A helical surface that mixes greasy side chains with positively charged ones poses a chemical problem: a binder has to cover the hydrocarbon without burying a charge that has no partner. Our target, a VPS37 C-terminal domain-containing protein from Ambrosia artemisiifolia, offered such a surface, and our binder was a nanobody. Every structure and binding effect here came from a computer model, so none should be taken as an experimental finding.

The target sequence was: MIIRTSELASAQEKLNDLTKQKAEILKSYSPGSLLHKLQESMDKTDEESETLHQQLLDKEIDLATFVQRYKKLRVVYHKRALTHLAAKTSVVG

The starting nanobody was: QVQLVESGGGLVQAGGSLRLSCAASGSISDYFITGWYRQAPGKQRELVAAIFDHGLTAYADSVKGRFTLSRDNAKNTVYLQMNSLKPEDTAVYYCNVEDEGDYWGQGTQVTVSS

Backbone model:
């Protein structure tokens, strides 16, 4: 069985392309990238918490609504903070 | 699973004080969030006060300046100091804890006589 030189070159080029695509995907899921995404999510949740608190102060929402929504945001924040801490300690190795 | 033990209710004269406790046990985080609610006979349960993970407190207008929340993380306990009590504060007081689930105590009766 003989593989022609042009077919081998084409297969090598496709392998190189797939390898680059794999590396880019793995980079987006790297520990450092995931840690950054977790931090961004925590920051967004803090911003939503502050916005909700300002709405209470401006009397745009009542106390019961504020407490119900705000506590859910704080639970989410802490779940992500624990995950962030666990991921951070995992990359120190 | 979180279990809540409320205590500190009772009968008190108007102008008096009571201190309610809500002790949480079981699998609870250091960041648990506590609310106090009350329900008078024939009325809907209403939020009285809440304390959040980072120490922010919020109070119903009817109790501001008279009620104070505090937290003892070493004991996983939240306290509601109730001063200058009025007959309209008479109710069953419930603590609520949010920590990966929504948990409620059985309630403690507060009765304020005139």
């Amino acid at each position: 069985m003989i593989i022609r030189t042009s077919e081998l070159a084409s297969a090598q080029e496709k392998l190189n392309d797939l390898t680059k695509q794999k590396a880019e995907i793995l980079k987006s899921y790297s520990p450092g990238s995931l840690l950054h995404k977790l931090q961004e999510s925590m920051d967004k949740t803090d911003e939503e918490s502050e916005t909700l608190h300002q709405q209470l102060l401006d009397k745009e929402i009542d106390l019961a609504t504020f407490v119900q929504r705000y506590k859910k945001l704080r639970v989410v924040y802490h779940k992500r903070a624990l995950t962030h801490l666990a991921a951070k300690t995992s990359v120190v190795g | 699973q979180v279990q809540l033990v409320e205590s500190g209710g009772g009968l008190v004269q108007a102008g008096g004080s009571l201190r309610l406790s809500c002790a949480a046990s079981g699998s609870i985080s250091d960041y648990f969030i506590t609310g106090w609610y009350r329900q008078a006979p024939g009325k809907q349960r209403e939020l009285v006060a809440a304390i959040f993970d980072h120490g922010l407190t919020a109070y119903a207008d009817s109790v501001k300046g008279r009620f104070t929340l505090s937290r003892d993380n070493a004991k996983n306990t939240v306290y509601l100091q109730m001063n200058s009590l009025k007959p309209e504060d008479t109710a069953v007081y419930y603590c609520n804890v949010e920590d990966e689930g929504d948990y409620w105590g059985q309630g403690t009766q507060v009765t304020v006589s005139s």

Residues were numbered sequentially along each chain, not by an antibody scheme. Every replacement was made in the nanobody, and each design was compared with the template, the best design up to that point.

## Design 1: D53G

Here D53G was predicted to lower binding sharply. In CDR2, D53 had formed a salt bridge with the target's R74 and a hydrogen bond to its H78. Glycine could offer neither, and no reliable complex emerged, presumably because a charged anchor was gone and the loop was looser.

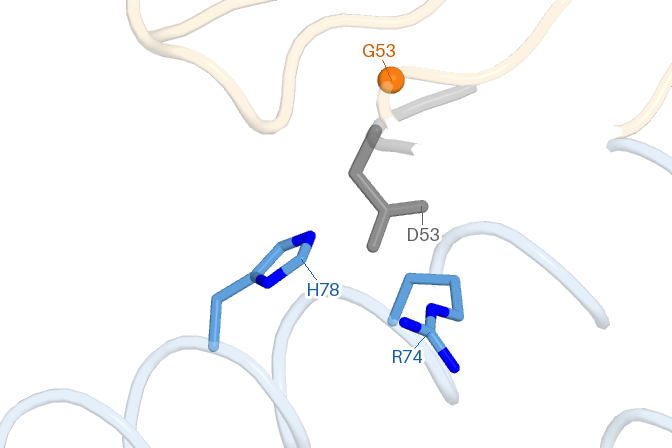
D53G beside target R74 and H78, with the old side chain in gray, the new one in orange and target residues in blue. Dashes in these pictures mark polar contacts in a single prediction; the text goes by what most predictions agree on, which may be fewer bonds.

## Design 2: H54F

Binding was modelled for H54F, which hurt it badly. H54, also in CDR2, had both rested against the target's Y70 and hydrogen-bonded to it. Phenylalanine kept a ring but lacked the nitrogens, and the pose became uncertain, suggesting that this spot needed polarity too.

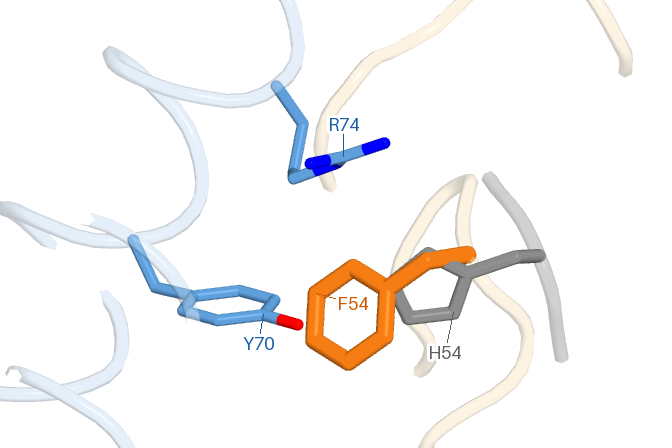
H54F, laid onto the template's pose, near target Y70 and R74.

## Design 3: Y59F

With Y59F applied, predicted binding was about the same. Either ring only grazed the target's L63, so the hydroxyl on this CDR2 residue apparently contributed little. The template stayed as it was.

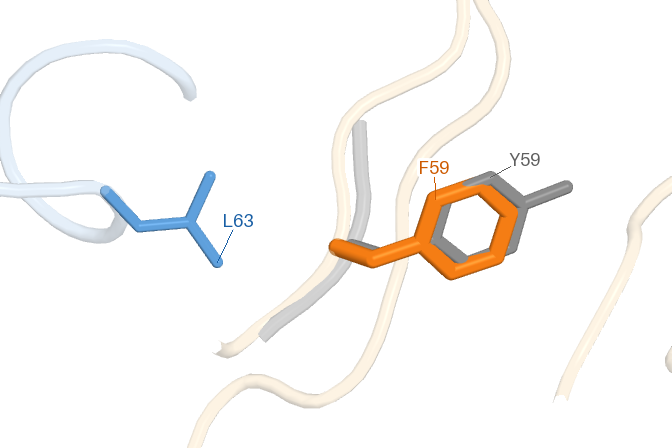
Y59F next to target L63.

## Design 4: F52I/E98Q

Here F52I/E98Q brought a large drop in predicted binding. F52 in CDR2 had nestled among the target's F66, V67, Y70 and K71, while E98 in CDR3 had paired with the charge of K71. The design gave up a ring and a charge together, and either could have explained its lack of a dependable pose.

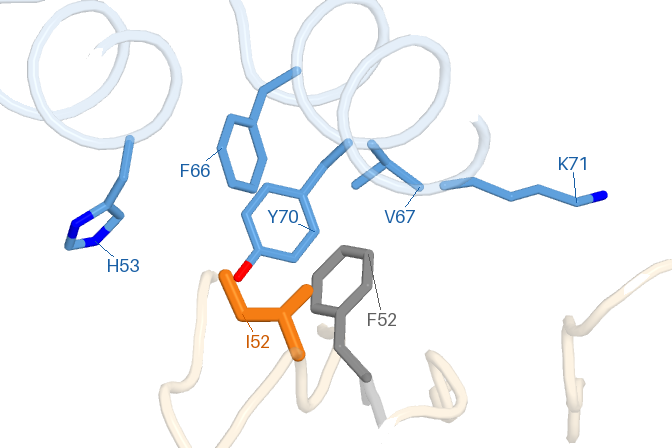
F52I with target H53, F66, V67, Y70 and K71.

## Design 5: D102E

Binding was computed for D102E, which neither helped nor hurt it. D102 in CDR3 had made a salt bridge to the target's K71, whereas the longer glutamate hardly reached that lysine. The bridge seemed dispensable, perhaps because the nanobody's E98 already served K71. The replacement was not kept.

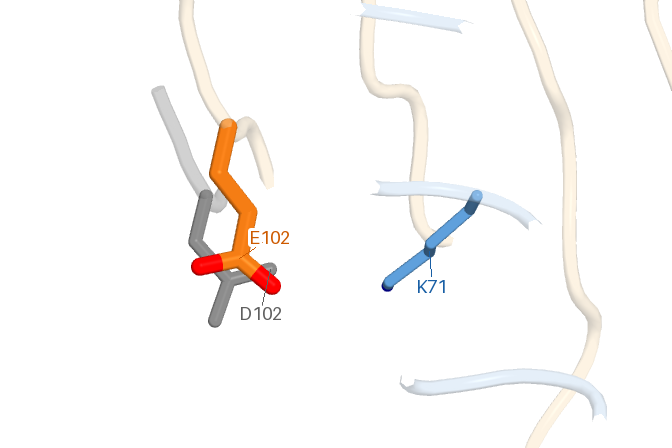
D102E beside target K71.

## Design 6: D53W

With D53W applied, binding was expected to be reduced. Tryptophan brought plenty of surface, but no negative charge for the target's R74, and the model could not place the nanobody with confidence. Bulk was apparently no substitute for the carboxylate.

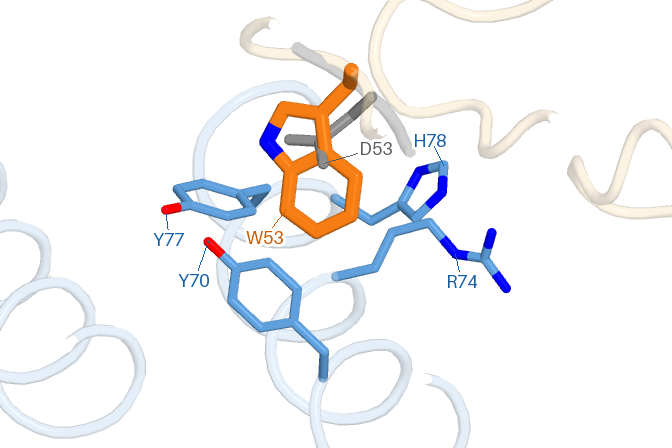
D53W among target Y70, R74, Y77 and H78.

## Design 7: F52L/D102I

Here F52L/D102I lowered predicted binding, leaving no trustworthy pose. Leucine removed the flat ring beside the target's F66 and Y70, and isoleucine removed a charge beside its K71. Since design 5 had lost that salt bridge harmlessly, the ring was the likelier cause, though the pair could not settle it.

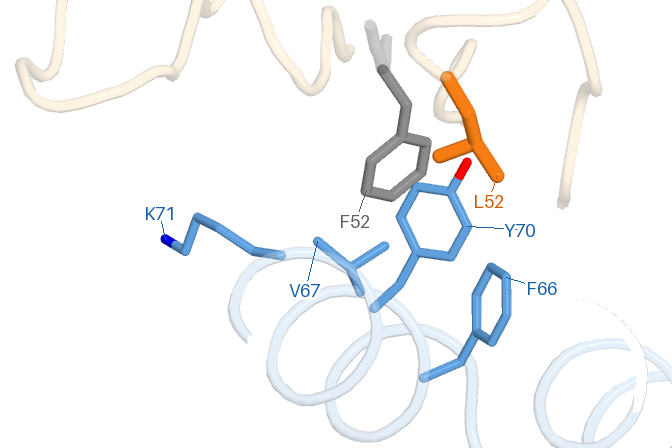
F52L with target F66, V67, Y70 and K71.

## Design 8: F52Y

Binding was modelled for F52Y, which weakened it greatly. The only addition was a hydroxyl, yet no convincing complex formed. The space among the target's F66, V67, Y70 and K71 probably had no room for it, or no partner to make up for its lost water.

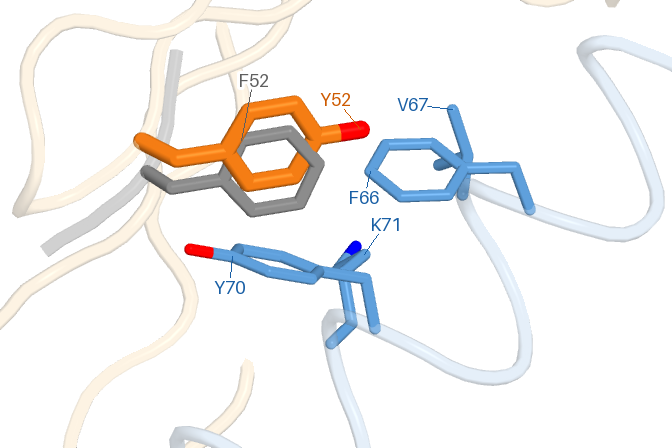
F52Y amid target F66, V67, Y70 and K71.

## Design 9: L56I/Y59N

With L56I/Y59N applied, computed binding was reduced. The nanobody's L56, in CDR2, had lain against the target's H53 and Y70, and Y59 had brushed its L63. Moving the branch point of one side chain and removing the ring of the other left the pose unresolved, and their effects could not be separated.

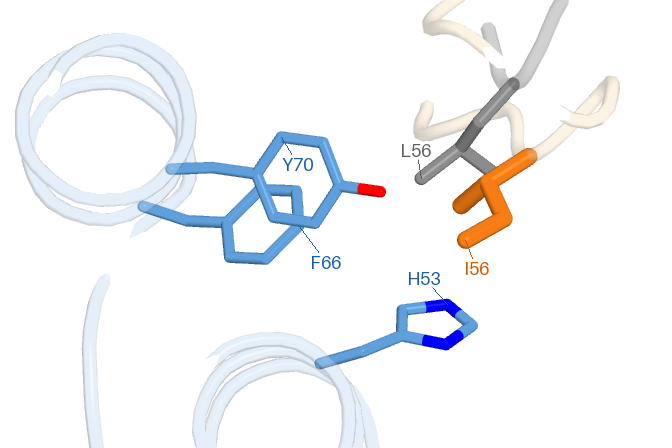
L56I near target H53, F66 and Y70.

## Design 10: I33V/D53R

Here I33V/D53R cut predicted binding severely, and no firm pose was found. Valine shortened a CDR1 side chain that had touched the target's K71 and R74, while arginine put a positive charge where aspartate had paired with R74. Repulsion was a plausible cause, consistent with the other losses at position 53, but the valine's share was unknown.

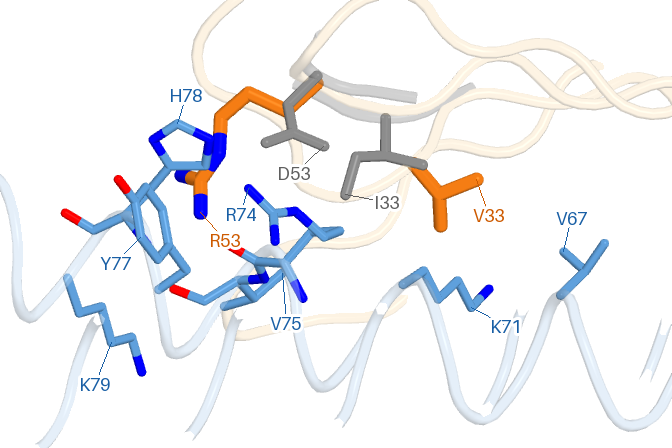
I33V/D53R, laid onto the template's pose, with target residues including K71, R74 and H78.

## Design 11: Y31K/H54L

Binding was computed for Y31K/H54L, which hurt it. Y31 in CDR1 had leaned on the target's H78, and H54 had hydrogen-bonded to its Y70. Lysine brought positive charge toward a basic surface, and leucine could not make that bond. Either might have unsettled the pose.

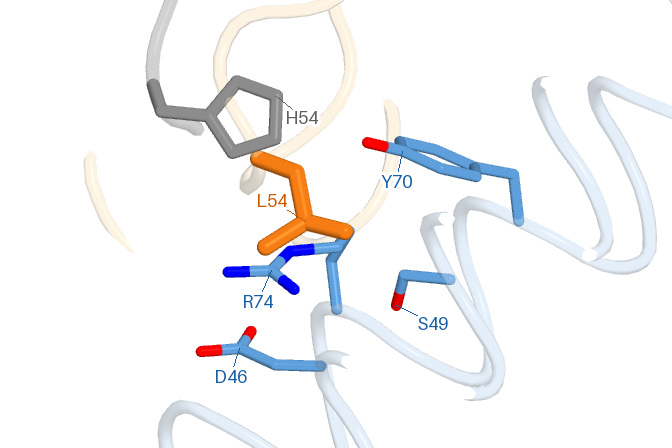
H54L, laid onto the template's pose, with target D46, S49, Y70 and R74.

## Design 12: I33S/L56P

With I33S/L56P applied, binding was predicted to be weaker, with no clear docking arrangement. Serine withdrew hydrocarbon from the target's K71 and R74. Proline removed the leucine against the target's H53 and Y70 and may also have distorted CDR2. Neither replacement could be singled out.

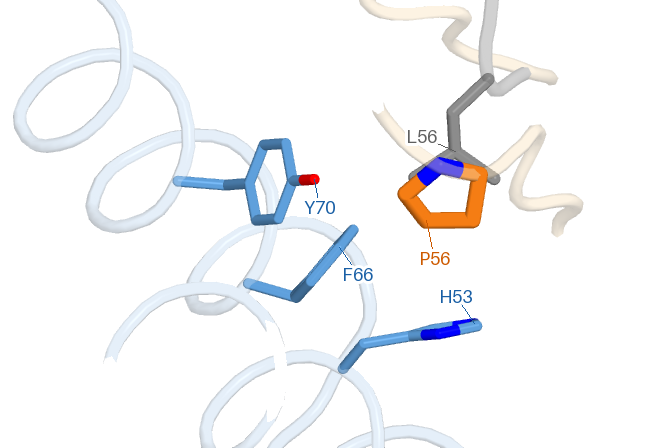
L56P beside target H53, F66 and Y70.

## Design 13: Y31R

Here Y31R lowered expected binding, and the placement of the nanobody was again doubtful. Arginine took away the ring that had met the target's H78. Both basic residues tried at this position appeared in poorer designs, hinting that positive charge was unwelcome there.

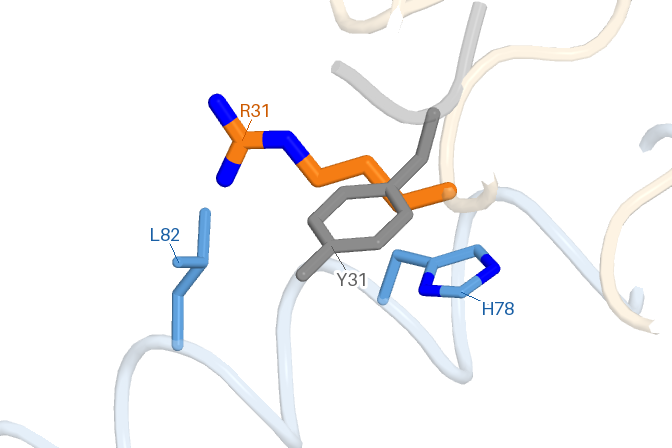
Y31R near target H78 and L82.

## Design 14: L56Y/N96S

Binding was modelled for L56Y/N96S, which left it roughly unchanged. Y56 kept the contact with the target's H53 and added a hydrogen bond to its E50, but gave up its Y70. In CDR3, S96 lost the asparagine's faint touch on target K71.

The pose shifted, bringing the nanobody's F32 onto the target's R74 and V75, while the nanobody's Y31 left H78 and its framework L47 left V67. Gains and losses seemed to cancel, and the starting design remained the template.

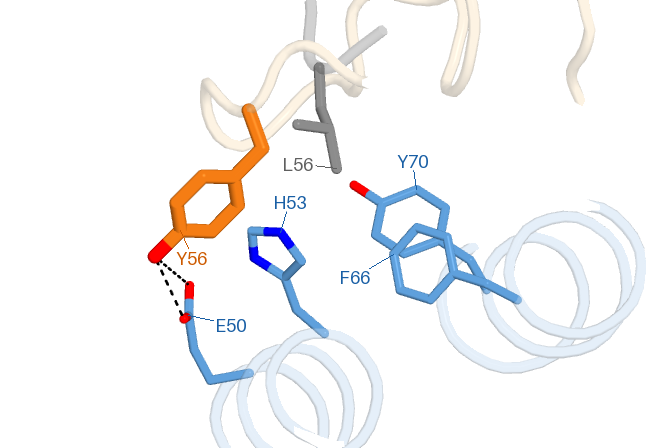
L56Y with target E50, H53, F66 and Y70.

## Design 15: I33V/E98D

With I33V/E98D applied, predicted binding was greatly enhanced, and this design became the template. Each side chain was a carbon shorter. V33 lay against the target's V67 and K71, where isoleucine had met K71 and R74. D98 kept the salt bridge to K71, added a backbone hydrogen bond with it, and let go of target V75.

The nanobody also resettled. Its F32 covered the target's R74, V75 and H78, while its Y31 left H78, its A50 left V67 and its D53 no longer packed on R74. The shorter side chains may have allowed a better seating, but neither could take the credit alone.

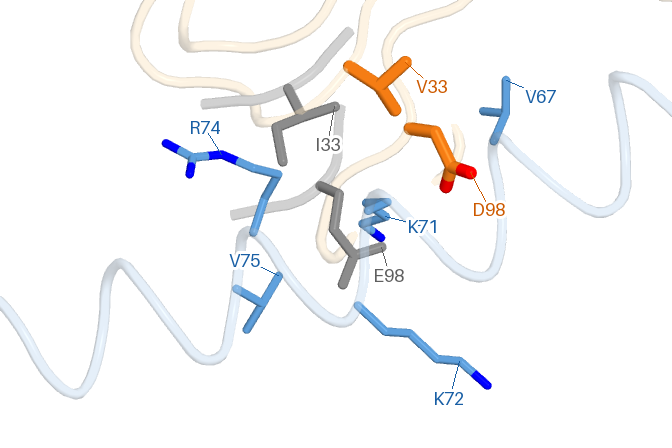
I33V/E98D among target V67, K71, K72, R74 and V75.

## Design 16: D99E

Here D99E raised predicted binding, and it was carried into the template. D99 in CDR3 had only skimmed the target's K71. Glutamate reached the target's V67 and hydrogen-bonded to the backbone of its Q68, so the extra carbon probably supplied useful reach while preserving the charge.

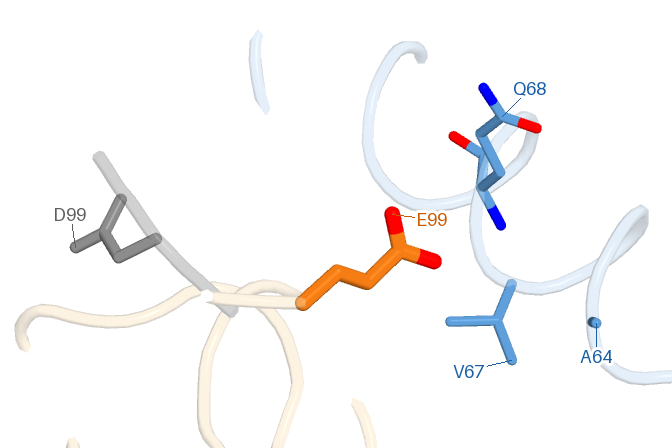
D99E with target A64, V67 and Q68, the earlier binder laid onto the variant's pose.

## Design 17: F52I

Binding was computed for F52I, now on its own, which damaged it heavily. Without the ring among the target's F66, V67, Y70 and K71, no credible pose remained. Together with the leucine and tyrosine designs, this suggested a pocket matched to phenylalanine in both shape and greasiness.

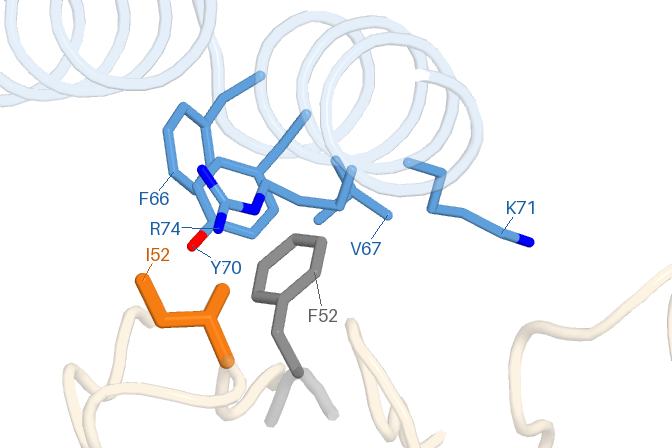
F52I with target F66, V67, Y70, K71 and R74.

## Design 18: D98A

With D98A applied, expected binding was much reduced. In the template, D98 had packed on the target's K71 and shared a backbone hydrogen bond with it. Alanine kept the touch but lost the bond and the charge.

The pose moved, pulling the nanobody's V33 off target V67. Renewed packing of its D53 on the target's R74 and H78, and of its E100 on K79, did not compensate. The aspartate had probably helped hold the more favorable seating.

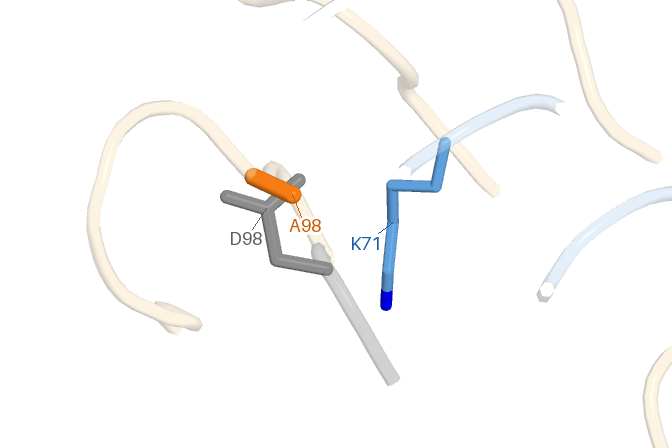
D98A beside target K71.

## What the target wanted

The best design overall was design 16, carrying I33V/E98D/D99E. It was predicted to bind far better than the start, although its interface was modelled with only moderate confidence.

Its sequence was: QVQLVESGGGLVQAGGSLRLSCAASGSISDYFVTGWYRQAPGKQRELVAAIFDHGLTAYADSVKGRFTLSRDNAKNTVYLQMNSLKPEDTAVYYCNVDEEGDYWGQGTQVTVSS

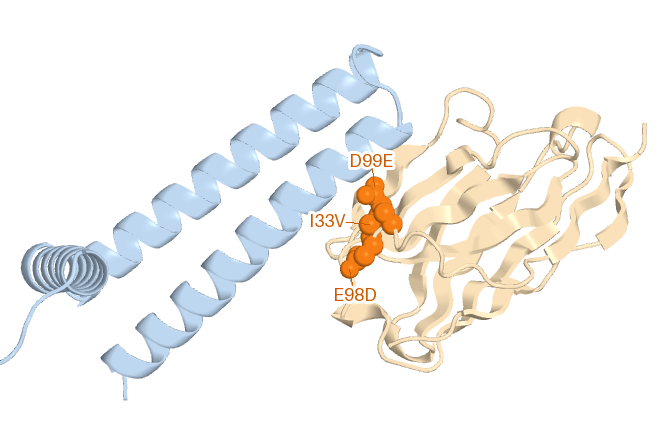
The whole final complex, with the target in pale blue, the binder in pale orange and the side chains that differed from the start as orange spheres.

The predictions favored a hydrophobic core ringed by polar and acidic partners. The nanobody's F52 sat at the center, among the target's F66, V67, Y70 and K71. Its V33, L47, L56 and A58 extended that core, and its F32 covered the target's R74, V75 and H78, although these supporting contacts were not tested singly.

Around the core, the models preferred aspartate at 53 for the target's R74, a hydrogen-bonding histidine at 54 for its Y70, a short acid at 98 for its K71, and a longer one at 99 to reach its V67 and Q68. The nanobody's D61 added an untested salt bridge to target K59, while positions 59 and 102 tolerated conservative replacements.

The predictions argued against swapping F52 for an aliphatic or hydroxyl-bearing side chain, making position 54 purely hydrophobic, stripping the acids from 53 or 98, and bringing positive charge to 31 or 53.